Client: Which surface of the target does this minibinder cover?

Consultant: The target is a cupin type-2 domain-containing protein from unclassified candidate division NC10. The binder's two helices and its tails cover several strands, neighboring loops and a short helix near the target's C-terminus. Every structure and verdict on binding here is computed from a modeled interface, not measured.

Client: The target sequence is MIVHISEVEGYEAPGELTRVLRFLVDAERTNMRKLTAVMLELEPGQKTHVASHPAEEIYIILEGHPLVRVGDEERTVGPETVLAIASNEPHQISAPEDKVRCFTVASDPPLVVEARRSWKRVK

The starting binder is GKAKFTKADEEEIERQYKIADEIAEKLFKEMVEEAKEAGIELSEEEKEELREEVREAVRWQMQI

Modelled complex:
């Protein structure tokens, strides 16, 4: 599969912390079962939940200047910054200044989950 | 600077897990029923493996 990010529909995450997720690579779109790739988009003032999970993640900041918390580190960073998130390492990403776009790859087991079927779609 | 994740952060993660797990259990049951309607009867071991996979996936998807 080869796709431009603009071709992939976004989902508005429901609940207390609204944000947009684009599921670029997952088992719904491909036969890949061990890796998932997601674009995370935060408008100014938005943030993720504080998260901890077995899946390892790599984030690459593509746009904006997020405040990132990973383990014992907290920094405001810019584009082309890489985050390495170990299994169960606590992390959070916030957009205090500008719109943020992050490309994320996650490991084991990012299954295609129909839980997002009820989420609002965005272009 | 350095940030420390607090006990309050840990409690919020656990609260989010409980919400995600309720969603995951509903999806798991639907997936088992759809398999049965398609003529696939999962063993108890296969069901437990599926339940855990769905739970982990929903937890991750709700947190990203």
């Amino acid at each position: 599969m080869i796709v431009h990010i603009s071709e992939v529909e976004g989902y508005e995450a429901p609940g207390e912390l609204t944000r947009v997720l684009r599921f670029l690579v997952d088992a719904e779109r491909t036969n890949m079962r061990k890796l998932t790739a997601v674009m995370l988009e935060l408008e100014p003032g938005q943030k993720t939940h504080v998260a901890s999970h077995p899946a390892e993640e790599i984030y690459i900041i593509l746009e904006g200047h997020p405040l990132v918390r990973v383990g014992d580190e907290e920094r405001t960073v810019g584009p082309e910054t890489v985050l390495a998130i170990a299994s169960n390492e606590p992390h959070q990403i916030s957009a205090p200044e500008d719109k943020v776009r992050c490309f994320t790859v996650a490991s084991d087991p990012p299954l295609v989950v129909e839980a997002r079927r009820s989420w609002k779609r965005v272009k | 600077g350095k940030a420390k994740f607090t006990k309050a952060d840990e409690e919020e993660i656990e609260r989010q897990y409980k919400i995600a797990d309720e969603i995951a259990e509903k999806l798991f049951k639907e997936m088992v029923e759809e398999a049965k309607e398609a003529g696939i009867e999962l063993s108890e071991e296969e069901k437990e493996e599926l339940r855990e996979e769905v739970r982990e996936a929903v937890r991750w998807q709700m947190q990203i």

Each variant is compared with the parent, the best design so far. What does Q61L do?

Consultant: It is predicted to be beneficial and becomes the parent. Binder Gln61, in the second helix, lies against the target's Phe23, Arg116 and Trp119. Leucine gives up a hydrogen bond to Arg116 but keeps that packing and adds Ala115. A nonpolar side chain probably suits these aromatic surroundings better. Binder Glu30 also gains a salt bridge to target Arg117.

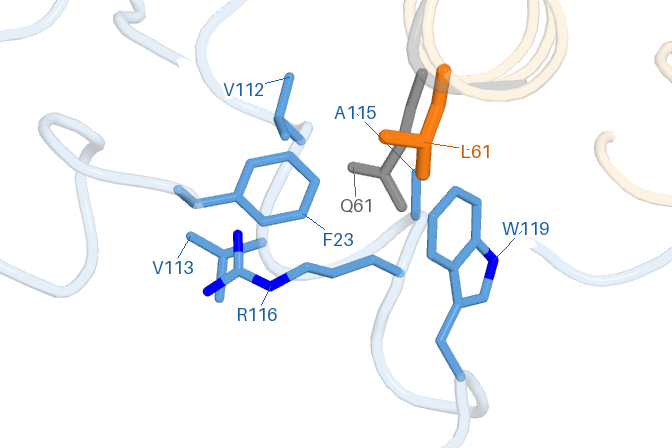
Q61L beside target Phe23, Ala115, Arg116 and Trp119, with the old side chain gray, the new one orange and target residues blue. In every panel, a dashed line is a polar contact in that particular model; a bond that most other predictions lack is treated as absent in the text.

Client: What about D9A, Q16R and L27Y together?

Consultant: They are predicted to be very harmful. No reliable bound arrangement emerges, so blame cannot be assigned. In the parent's first helix, Asp9 pairs with target Arg69, Gln16 hydrogen-bonds to target Glu16, and Leu27 rests on target Ala115 and Arg117.

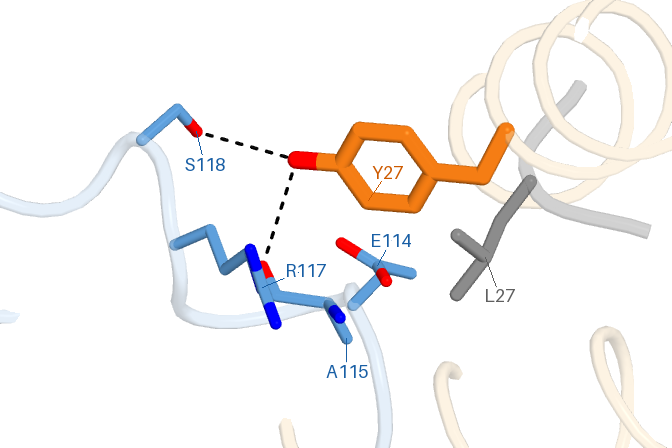
L27Y near target Glu114, Ala115 and Arg117.

Client: And E53K, in the second helix?

Consultant: It is predicted to be neutral, so the parent stays. Lysine keeps the glutamate's contact with target Leu111 and adds Pro110. Charge seems to matter little beside these nonpolar residues.

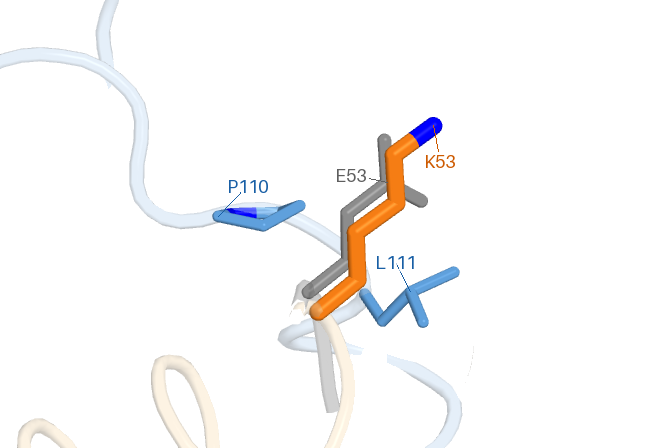
E53K with target Pro110 and Leu111.

Client: How does E56I, a turn further along, fare?

Consultant: This substitution is predicted to be harmless, but is not kept. Neither side chain touches the target consistently, so the added nonpolar surface apparently finds no partner.

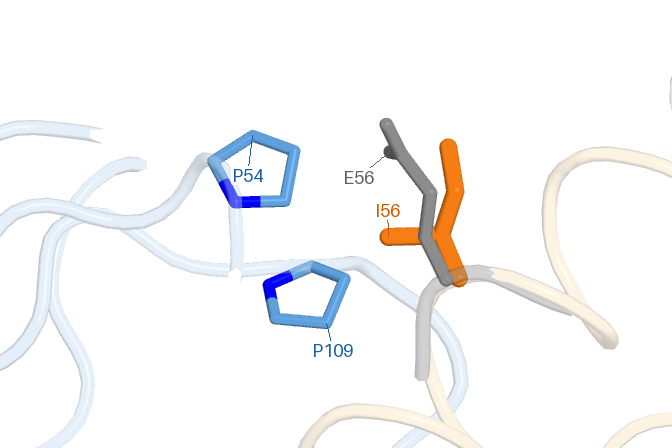
E56I near target Pro54 and Pro109.

Client: Suppose F5L, Y17W and L61F are combined?

Consultant: That variant underperforms in silico. In the binder's N-terminal loop, Phe5 covers a target patch including Val50, Arg69, Pro90 and His91, whereas leucine reaches only Ser52 and Pro90. Binder Trp17 loses the tyrosine's hydrogen bond to the target's Ser52 backbone. Phe61 adds target Pro110 and Val113. The losses may outweigh that gain, but no substitution is isolated.

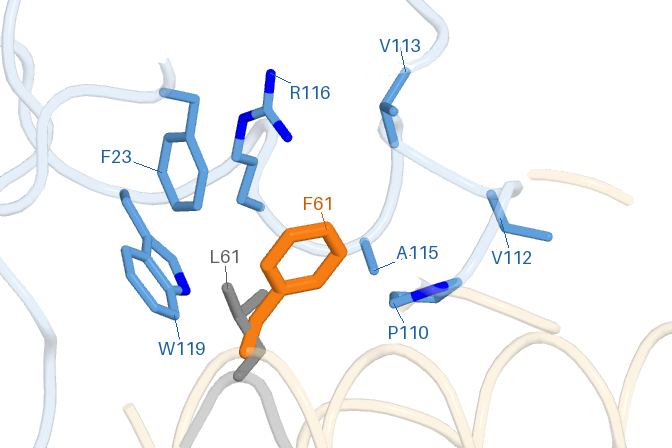
L61F among target Phe23, Pro110, Val113, Arg116 and Trp119.

Client: What about E53D, V54A and I64Q?

Consultant: The combination outperforms in silico, and all three carry forward. At the binder's C-terminus, Gln64 keeps isoleucine's backbone hydrogen bond to target Arg19 and its packing on Leu21. It trades contact with target Val38 and Thr104 for a hydrogen bond to Glu57, plausibly satisfying that carboxylate. Binder Asp53 adds target Pro110, while position 54 only grazes Leu111 either way. The credit belongs to the group.

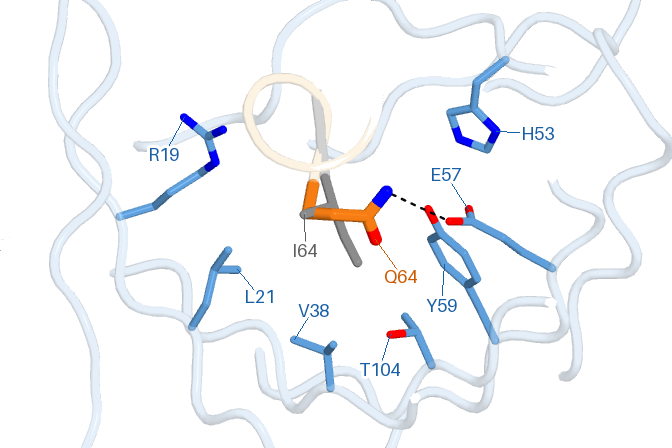
I64Q with target Arg19, Leu21, Val38, Glu57 and Thr104.

Client: What does F5A do?

Consultant: It is predicted to be deleterious. In this parent, the ring lies on target Val50 and Pro90, and alanine retains only Pro90. A methyl group is probably too small to cover the patch.

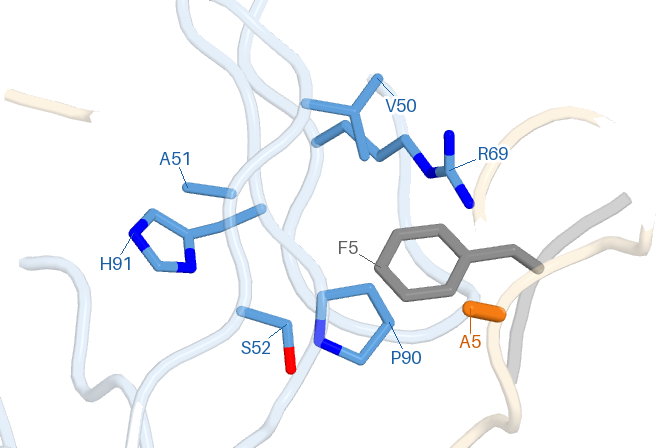
F5A near target Val50, Arg69, Pro90 and His91.

Client: And E34T, in the first helix?

Consultant: The variant underperforms in silico. Binder Glu34 forms a salt bridge with target Arg117, which short, uncharged threonine cannot replace. Binder Glu30 loses its bridge too, suggesting that the two glutamates hold the arginine cooperatively.

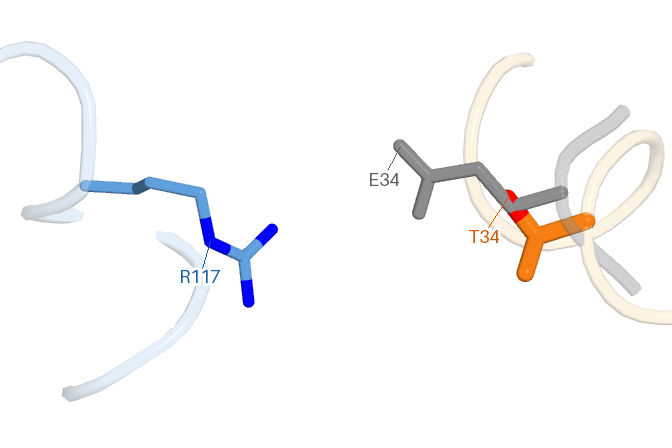
E34T beside target Arg117.

Client: How do M31V, D53W and E56A fare together?

Consultant: They are predicted to be harmful. Binder Met31 reaches target Leu111 and Glu114, but valine has no lasting contact. Trp53 exchanges packing on target Pro110 and Leu111 for a hydrogen bond to the Leu111 backbone and contact with Glu114. Ala56 only brushes Pro110, where this parent's glutamate packs. Thinner coverage of this target loop may explain the result.

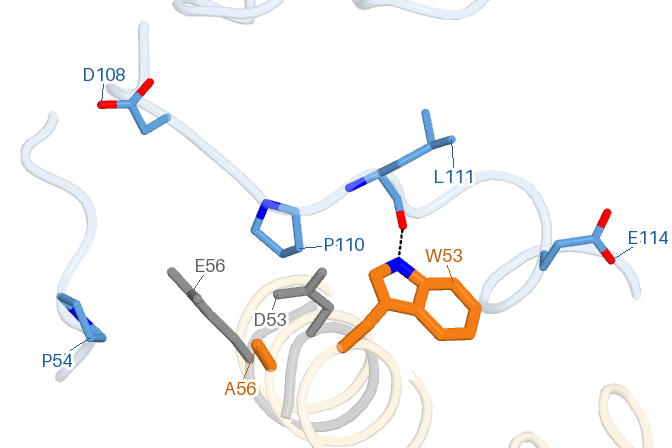
D53W and E56A near target Pro110, Leu111 and Glu114.

Client: What about I13L, E56W and L61F?

Consultant: This set underperforms severely in silico, with no dependable model of the complex. In the parent, Ile13 sits on target Val50, Glu56 on Pro110, and Leu61 against Phe23 and Trp119. Two bulkier side chains might crowd the interface, but that is conjecture.

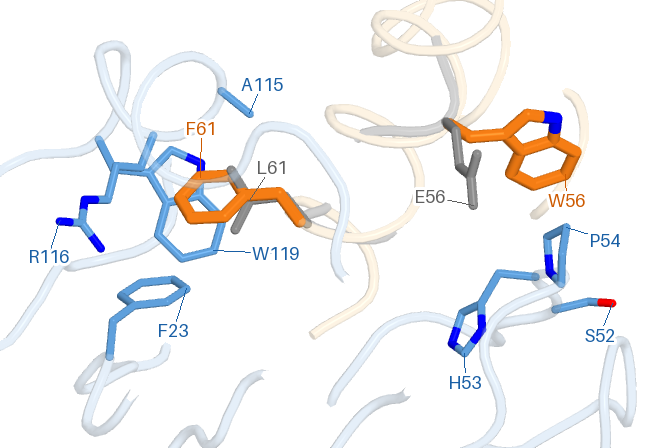
L61F and E56W near target Phe23, Pro54, Arg116 and Trp119.

Client: And A57G, within the second helix?

Consultant: It is predicted to be helpful, giving a new parent. The contacts do not explain why: alanine packs against target Leu111, while glycine merely skims Pro110. Removing the methyl might let the helix settle more comfortably, although glycine usually costs helix stability.

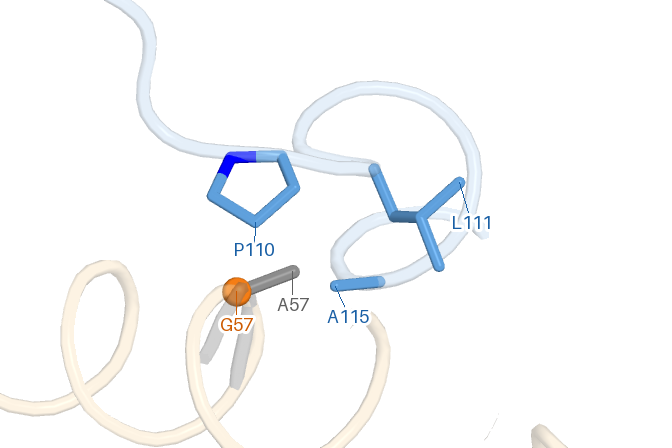
A57G with target Pro110, Leu111 and Ala115.

Client: What happens with M31N?

Consultant: This substitution is predicted to be deleterious. Asparagine loses methionine's packing on target Leu111 and hardly reaches Glu114. Both salt bridges to target Arg117 disappear too. A long, nonpolar side chain probably helps seat this part of the first helix.

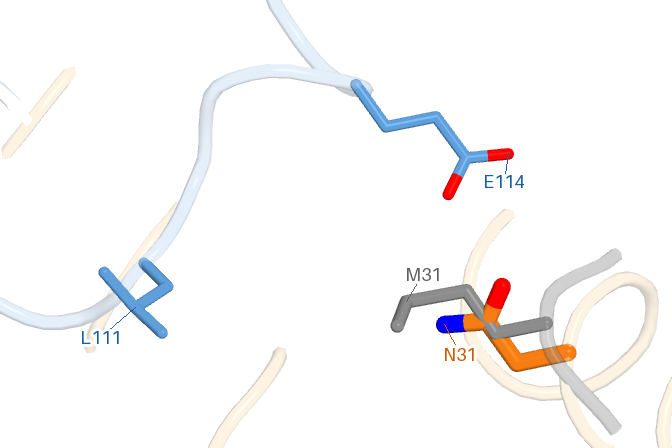
M31N beside target Leu111 and Glu114.

Client: And G1S, at the binder's N-terminus?

Consultant: It is predicted to be neutral and is not adopted. Glycine only brushes target Asp72, Glu73 and Glu74, and serine makes no persistent contact, so little seems to be at stake.

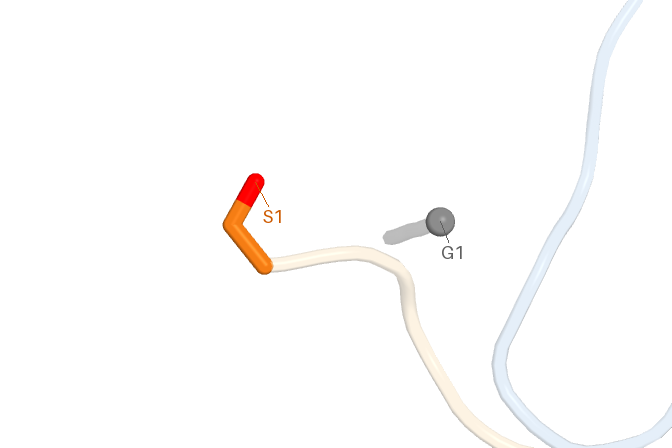
G1S, with the old binder laid onto the new pose and no target residue close enough to draw.

Client: What about A3N, E30Y and Q64N?

Consultant: Together they are predicted to be harmful. Binder Asn3 leaves alanine's contact with target Glu74 and just grazes Asp72. Tyr30 lies against target Arg117 but cannot form a salt bridge, and binder Glu34 loses its bridge too. Asn64 gains a hydrogen bond to target Tyr59 but leaves Leu21. Any of these could contribute.

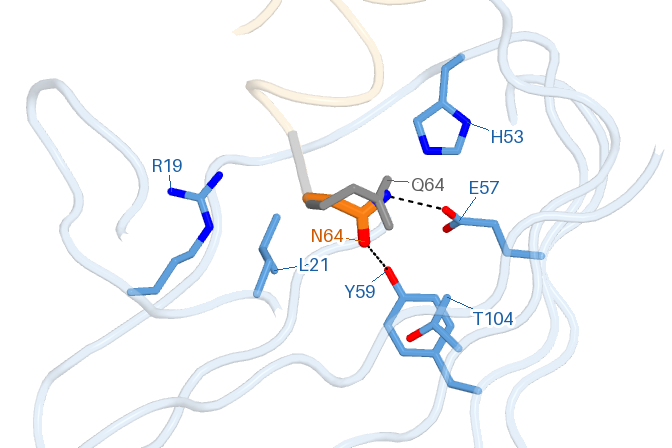
Q64N, within the combined variant, near target Arg19, Leu21, Glu57 and Tyr59.

Client: And Q64N alone?

Consultant: It also underperforms in silico. Asparagine keeps the hydrogen bonds to target Arg19 and Glu57 and adds Tyr59, yet again loses Leu21. Glutamine's extra methylene apparently permits packing that is worth more than the additional bond, though binder Gln16 and Gln63 also lose contacts.

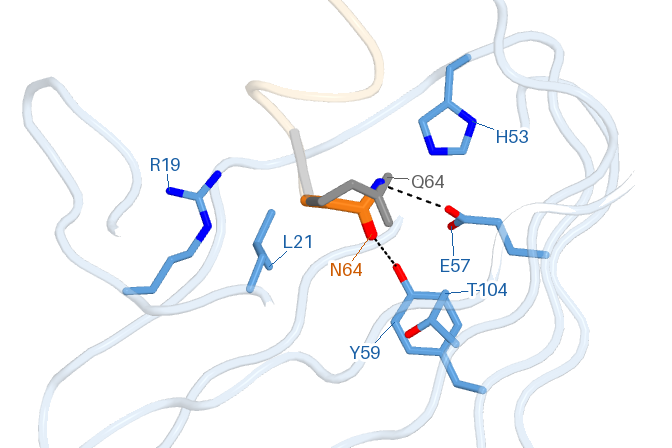
Q64N alone, with target Arg19, Leu21, Glu57 and Tyr59.

Client: How does A3S fare?

Consultant: It is predicted to be harmless, leaving the parent unchanged. Packing on target Glu74 gives way to a backbone-to-backbone hydrogen bond with Asp72, seemingly an even trade.

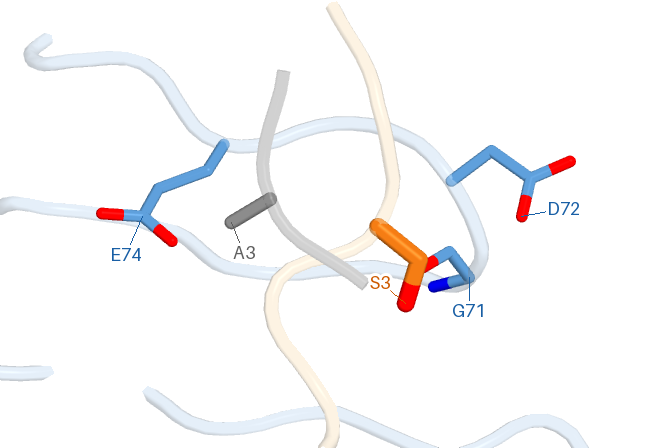
A3S near target Gly71, Asp72 and Glu74.

Client: What does L61P do?

Consultant: It is predicted to be strongly deleterious. Proline still touches target Phe23 and Trp119 but loses Ala115 and Arg116. Lacking a backbone amide hydrogen, it may also distort the end of the binder's second helix.

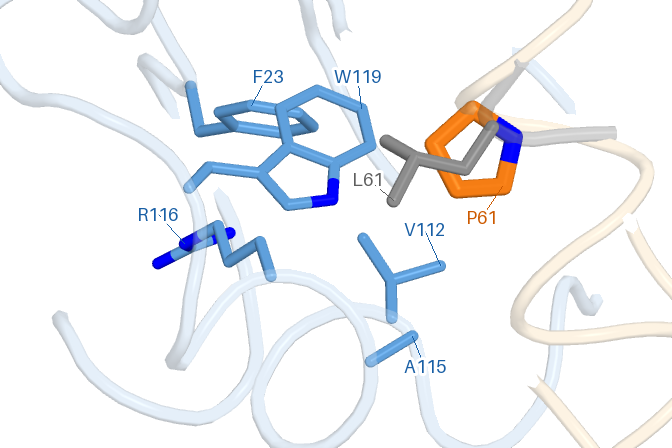
L61P among target Phe23, Ala115, Arg116 and Trp119.

Client: Which design is best overall?

Consultant: The one carrying E53D, V54A, A57G, Q61L and I64Q, which far outperforms the start in silico and has a confidently modeled interface.

Its sequence is GKAKFTKADEEEIERQYKIADEIAEKLFKEMVEEAKEAGIELSEEEKEELREDAREGVRWLMQQ

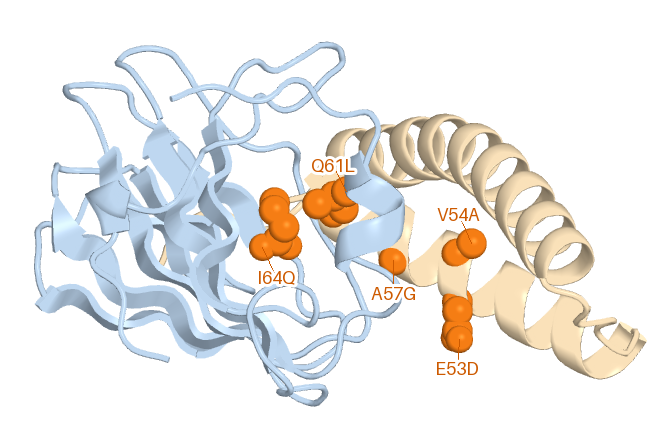
The final complex, with the target pale blue, the binder pale orange and side chains that differ from the start as orange spheres.

Client: So what does this target want from a binder?

Consultant: The predictions favor leucine at binder position 61 against target Phe23 and Trp119, phenylalanine at 5 over Val50 and Pro90, and methionine at 31 on Leu111. They favor glutamate at 34, and probably 30, facing target Arg117, glutamine over asparagine at 64 to reach both Leu21 and Glu57, and glycine over alanine at 57.

Binder Trp60 packs on target His53 and hydrogen-bonds to Glu57, but is never varied. Binder Asp9 and Tyr17 also make polar contacts, though they change only in combinations. Positions 1, 3, 53 and 56 tolerate the single substitutions tried.

The predictions argue against proline at 61, shorter side chains at 5, 31 and 64, and removing the charge at 34. Phenylalanine at 61 appears only in underperforming combinations, so it remains suspect.